Researcher: The target is a putative pre-16S rRNA nuclease from Flavobacteriales: MLNKQHTKYIGIDYGKKRTGISISDHNKVISFPLDTIDTKKLMIYLEGLIPNEKIEKVIIGKPLKLNNQVHELENDIIKFIKSLKSIFPNIIIERVDERYTSKISNLIIRQSGIKQKSRMNKSIIDKISASLILESYLTMINK

The starting nanobody, numbered sequentially like the target, is: EVQLVESGGGVVQPGGSLRLSCVASRISVALLQVAWYRQTPGNQRDWLATITILGNKYYADSVKGRFTVSRDNAKNTVYLQMNSLRPEDTALYYCRDDFNDYWGQGTLVTVSS

The predicted pose of the binder on its target:
Amino acid sequence: MLNKQHTKYIGIDYGKKRTGISISDHNKVISFPLDTIDTKKLMIYLEGLIPNEKIEKVIIGKPLKLNNQVHELENDIIKFIKSLKSIFPNIIIERVDERYTSKISNLIIRQSGIKQKSRMNKSIIDKISASLILESYLTMINK
Amino acid sequence: EVQLVESGGGVVQPGGSLRLSCVASRISVALLQVAWYRQTPGNQRDWLATITILGNKYYADSVKGRFTVSRDNAKNTVYLQMNSLRPEDTALYYCRDDFNDYWGQGTLVTVSS
């Protein structure tokens, strides 16, 4: 079992093409943006990150349902989780409902007074989303 | 590219108060996570306070109860309100954008009689 005082958590905003990643401090209080990467490269990225940063938990957003159908993205996430546990059997996976995180992200973008595609690149939005996913989890466990 | 400019430093007597400002350009402070640090000569920068995108506020034990971080979106500014100042608070104060890893040039605070 890892020494908890030296481990960190990461947050993942899993997307079809791109994935945003955030990381906690060792006290598991503050979320920091880390990276935005191609989703097809996510497993290779985590194979380096998890041992190097001593990652204990991976917090993954649960996509919003836009209708009553099972979301295709969630099926990809489930496959990703199975692959990740195969490589890292002791890793802890937590899921966070993105409904409130997505509403807050959209509200912040509107408050900036800037149209999303005219003022921000998608990499910054992905980092913000990943940071919000992890912060939501950290807030819940540290209350 | 995001830029941050600190201001509000100066000389103040022990027990006094000072408000530092961190003005952002090219992005709204509502989309940033901003942290305050300070540095004395020969030492590493010490973390003091952070305000997150969600508005959560965190403080180092050394300043908890005396310093308050806040955000004013209309002025695109993050503030550090420093109360009950002590001589050991004398330092160069920086704000940092955690998303873009930018540091300002710092603003000097001197606490002396």

Modeller: All structures and binding effects here are computational predictions, not measurements.

Researcher: The first round is Ile53Phe/Asn56Lys in the binder's CDR2. Ile53 rests against target Ile108, Ile128 and Leu132, while Asn56 hydrogen-bonds to target Glu135 and Thr139. Agree or disagree: this variant is expected to bind better?

Modeller: Disagree; it is predicted to bind far worse. No reliable pose emerges, so contacts cannot explain the loss, and neither mutation can be singled out.

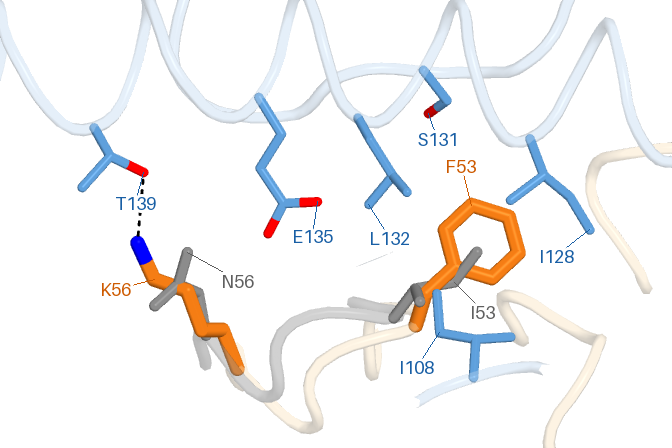
Ile53Phe/Asn56Lys, with old side chains gray and new ones orange, near target Ile108, Ile128, Leu132, Glu135 and Thr139 in blue. Each close-up shows one of several predicted models, with close polar atoms joined by dashes; the text follows the consensus of the predictions, so the two can differ.

Researcher: Again from the starting design, is Ile53Leu/Tyr58Phe expected to make the binder stick better? Ile53 has those same hydrophobic partners, and Tyr58, also in CDR2, lies against target Val29 and Ile30.

Modeller: Yes, predicted binding improves, making this the current lead. Leu53 keeps target Ile128 and Leu132, and Phe58 keeps both of tyrosine's partners. Leucine may fit better, or losing the hydroxyl may suit a nonpolar patch; their effects are not separated.

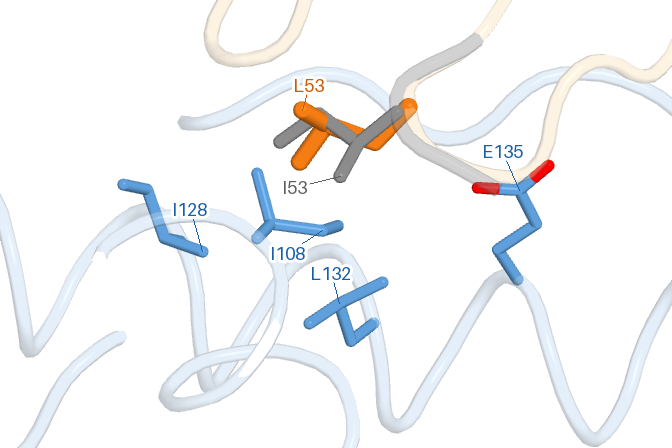
Ile53Leu beside target Ile108, Ile128, Leu132 and Glu135.

Researcher: Leu54 in CDR2 contacts target Leu132 and Glu135. Is the Leu54Glu variant modelled as a stronger binder than the current lead?

Modeller: No, it is predicted to be much weaker, with no dependable pose. A carboxylate probably sits poorly between a hydrophobic side chain and another negative charge.

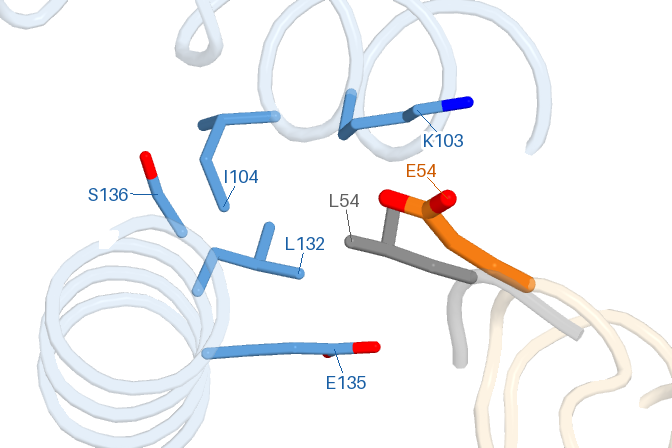
Leu54Glu near target Ile104, Leu132 and Glu135.

Researcher: Ser28 in CDR1 only grazes target Ser112 and Ile114. How does Ser28Val affect the bound state?

Modeller: The modelled bound state is stabilised, and the mutation is kept. Val28 contacts target Arg110, Gln111 and Ile114, with a backbone hydrogen bond to Gln111. Binder Arg26 also gains contact with target Lys117 and Ser118, bonding backbone to backbone with the latter. Valine's larger nonpolar surface may help seat the loop.

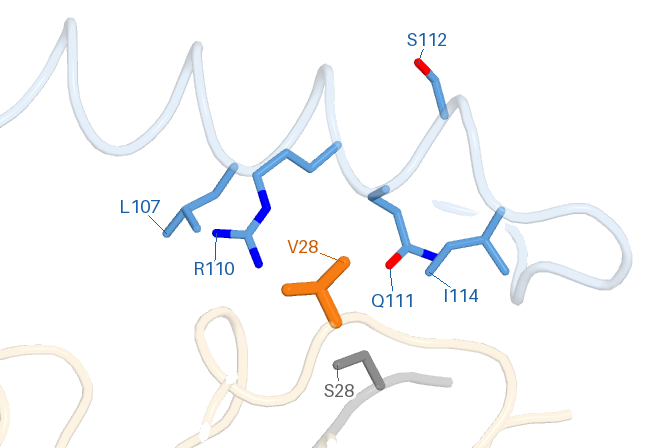
Ser28Val with target Arg110, Gln111, Ser112 and Ile114.

Researcher: Is the target predicted to be bound less tightly after Arg26Pro/Leu53Asp? Arg26 in CDR1 lies along target Gln116, Lys117 and Ser118, with backbone hydrogen bonds to Gln111 and Ser118. Leu53 touches target Leu132.

Modeller: Yes, far less tightly in the prediction, which offers no trustworthy pose. Proline removes a backbone hydrogen-bond donor, and aspartate brings charge to a hydrophobic patch. Either could be responsible.

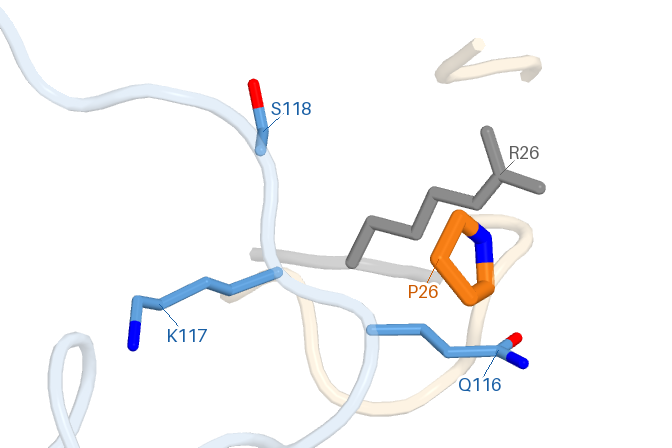
Arg26Pro laid onto the earlier design's pose, beside target Gln116, Lys117 and Ser118.

Researcher: Leu31 in CDR1 contacts target Leu107 and Gln111. Suppose I claim that Leu31Asp is predicted to bind better than the current lead. Do you agree?

Modeller: I disagree; computed binding is much worse. Asp31 still touches target Leu107 and forms a salt bridge with Arg110, but binder Arg26 loses its hold on target Gln111, Gln116 and Lys117. The new charge pair apparently cannot make up for disturbing the loop.

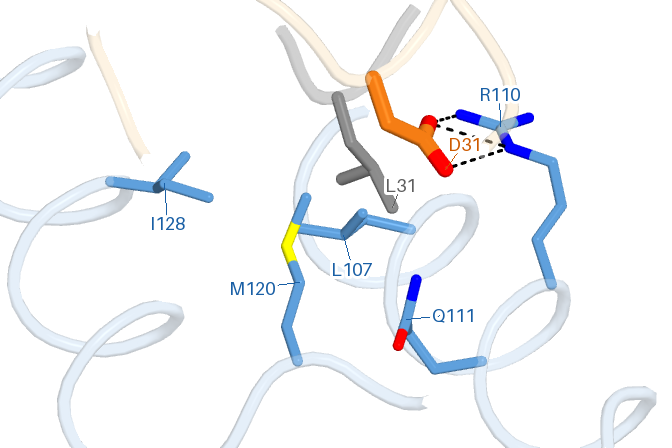
Leu31Asp near target Leu107, Arg110 and Gln111.

Researcher: Binder Leu54 now sits against target Tyr100, Leu132 and Glu135. Is Leu54Tyr expected to help the binder stick?

Modeller: No, it makes predicted binding worse. Tyr54 retains target Leu132 and Glu135 but trades Tyr100 for Ser136. The broad, rigid ring may fit this helical surface less well than leucine.

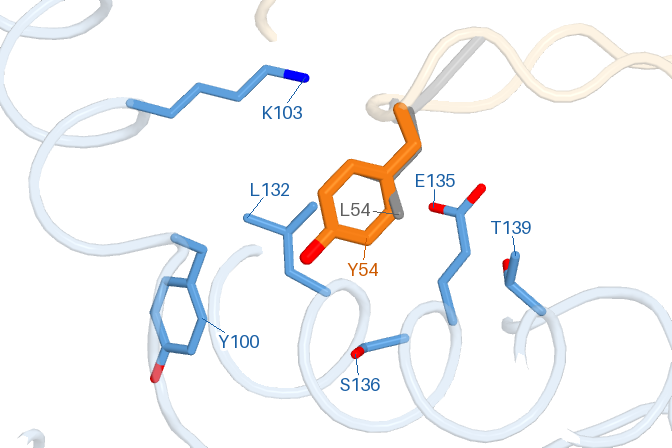
Leu54Tyr among target Tyr100, Leu132, Glu135 and Ser136.

Researcher: Is Leu31Met/Leu54Phe predicted to be stronger than the current lead? Leu31 starts against target Leu107 and Gln111, and Leu54 against target Tyr100, Leu132 and Glu135.

Modeller: No, it is expected to be far weaker. The binder shifts, with Met31 touching target Ile108 and Gln111, and Phe54 touching target Ile104, Leu132, Glu135 and Ser136. Binder Arg26 again loses target Gln111, Gln116 and Lys117. A poorly fitting ring at 54 would agree with the tyrosine result, but methionine may contribute.

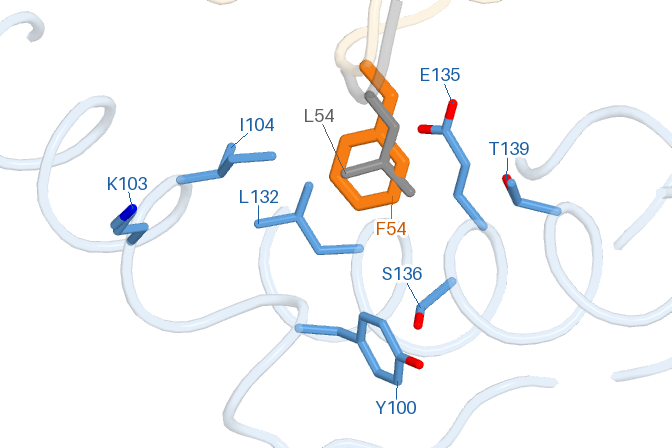
Leu54Phe among target Ile104, Leu132, Glu135 and Ser136.

Researcher: Ala30 in CDR1 leans on target Leu107. How would you characterise the impact of Ala30Gly on the bound state?

Modeller: Its predicted stability is essentially unaltered, so the current lead keeps alanine. Gly30 hardly reaches target Leu107, while binder Leu54 gains a backbone hydrogen bond to target Glu135. The methyl contact may matter little, or the new bond may offset its loss.

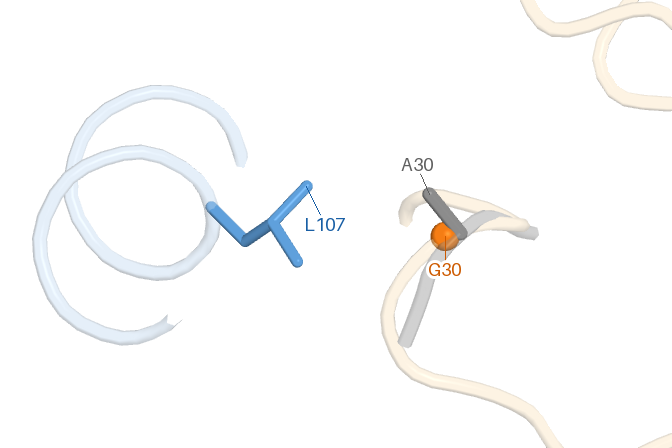
Ala30Gly beside target Leu107.

Researcher: Binder Asn56 hydrogen-bonds to target Glu135 and Thr139. Is the target expected to be held less tightly after Asn56Asp?

Modeller: Yes, much less tightly, according to the prediction. Asp56 keeps the bond to target Thr139 but places a negative charge near Glu135. Although the shape scarcely changes, the amide donor is gone, and repulsion probably replaces attraction.

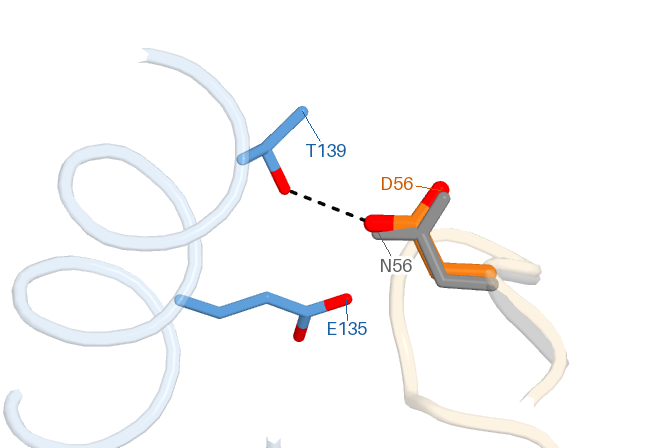
Asn56Asp with target Glu135 and Thr139.

Researcher: Binder Leu53 touches target Leu132. The claim for this round is that Leu53Tyr is predicted to bind better than the current lead. Agree or disagree?

Modeller: Disagree; modelled binding is far worse. Tyr53 reaches target Pro33, Ile128 and Ser131 instead, and the pose moves. Binder Val28 and Leu54 gain contacts, but Arg26 loses target Gln111, Gln116 and Lys117. The ring seems too bulky for leucine's place.

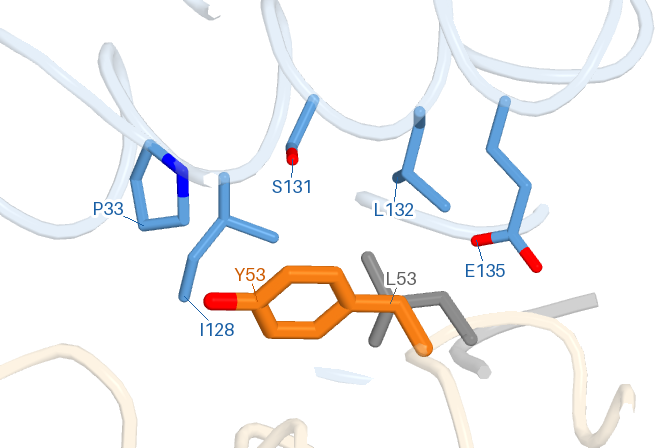
Leu53Tyr near target Pro33, Ile128, Ser131 and Leu132.

Researcher: Is Leu31Pro/Phe58Val expected to make the binder stick better? Leu31 contacts target Leu107 and Gln111, and Phe58 covers target Val29 and Ile30.

Modeller: Yes, it improves predicted binding and becomes the current lead. Pro31 has no consistent target contact, and Val58 keeps only target Ile30. In the shifted pose, binder Leu32 meets target Ile128, Phe99 meets target Lys127, and Leu54 gains a backbone hydrogen bond to target Glu135. Binder Arg26 loses target Gln111, Gln116 and Lys117, so those contacts appear dispensable in this arrangement. Proline may reshape CDR1 helpfully, but neither mutation is isolated.

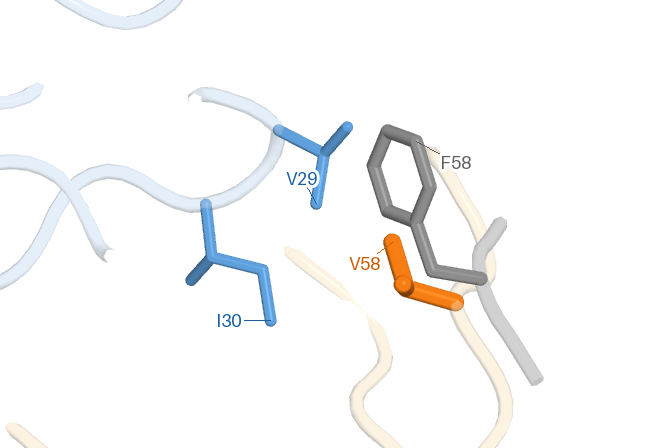
Phe58Val beside target Val29 and Ile30.

Researcher: Thr52 in CDR2 touches and hydrogen-bonds to target Glu135, while Phe99 in CDR3 nestles against target Pro33, Lys127 and Ile128. Is Thr52Ser/Phe99Tyr predicted to be a stronger binder?

Modeller: No, it is computed to be much weaker. Ser52 keeps the hydrogen bond and touches target Ile30. Tyr99 keeps the ring's partners and adds a hydrogen bond to target Ser131, while binder Leu54 loses its backbone bond to target Glu135. These contacts do not readily explain so large a loss.

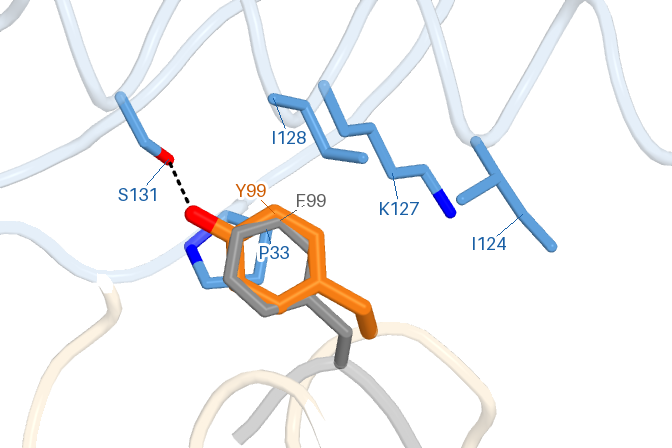
Phe99Tyr with target Pro33, Lys127, Ile128 and Ser131.

Researcher: What does Phe99Trp alone do to the bound state, replacing that same ring against target Pro33, Lys127 and Ile128?

Modeller: The modelled bound state is strongly destabilised. Trp99 keeps those partners, but binder Leu32 loses target Ile128. The larger ring may interfere with neighbouring packing.

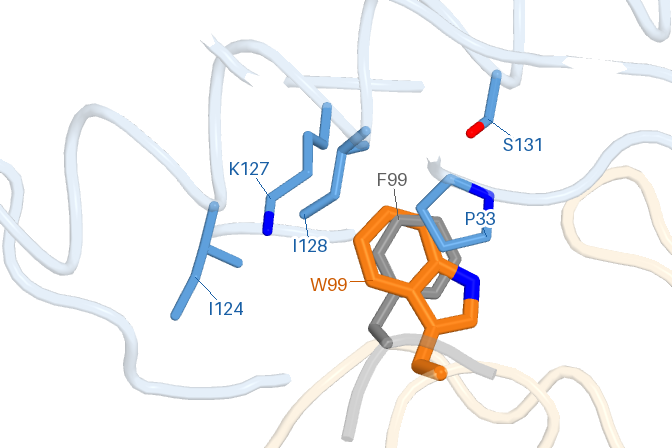
Phe99Trp near target Pro33, Ile124, Lys127 and Ile128.

Researcher: Is the target expected to be bound less tightly after Val28Ser/Phe99Ser? Val28 now only brushes target Ser112 and Gly113, while Phe99 still meets target Pro33, Lys127 and Ile128.

Modeller: Yes, predicted binding is far looser. Ser28 skims target Ile114, and Ser99 scarcely reaches the ring's former partners. Lost aromatic packing is the likelier cause, though valine helped earlier and its removal may also count.

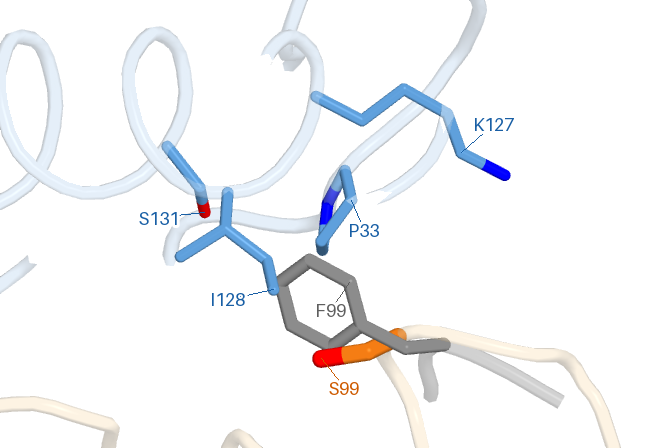
Phe99Ser with target Pro33, Lys127, Ile128 and Ser131.

Researcher: Which design comes out best overall?

Modeller: The one carrying Ser28Val/Leu31Pro/Ile53Leu/Tyr58Val, which has a confidently modelled interface and is predicted to bind far better than the start: EVQLVESGGGVVQPGGSLRLSCVASRIVVAPLQVAWYRQTPGNQRDWLATITLLGNKVYADSVKGRFTVSRDNAKNTVYLQMNSLRPEDTALYYCRDDFNDYWGQGTLVTVSS

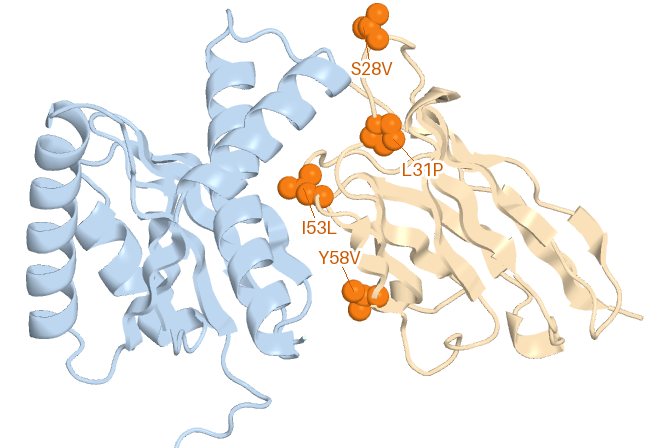
The whole final complex, with the target pale blue, the binder pale orange and side chains that differ from the start as orange spheres.

Researcher: What does this target want from a binder?

Modeller: The predictions favour closely fitting hydrophobic side chains beside neutral hydrogen-bond donors. In CDR2, Leu53 and Leu54 together cover the target's helical Ile104, Ile108 and Leu132. Binder Thr52 and Asn56 bond to target Glu135, with Asn56 also reaching target Thr139. Position 99 favours phenylalanine against target Pro33, Lys127 and Ile128, the last shared with binder Leu32.

Along the target's strand, binder Thr50 and Val58 meet Ile30, binder Gln33 bonds to the backbone of Ser31, and binder Asp98 rests on Phe32. Position 58 needs no ring, at least alongside Pro31, and valine at 28 helps in the pose where it first appears.

The predictions argue against acidic side chains at binder positions 31, 54 and 56, tyrosine at 53 or 54, and tryptophan at 99. Tyrosine and serine at 99 also fare badly, though only seen alongside other mutations. Preserving the hydrophobic fit and the donors around target Glu135 appears to matter more than adding bulk or an extra polar contact.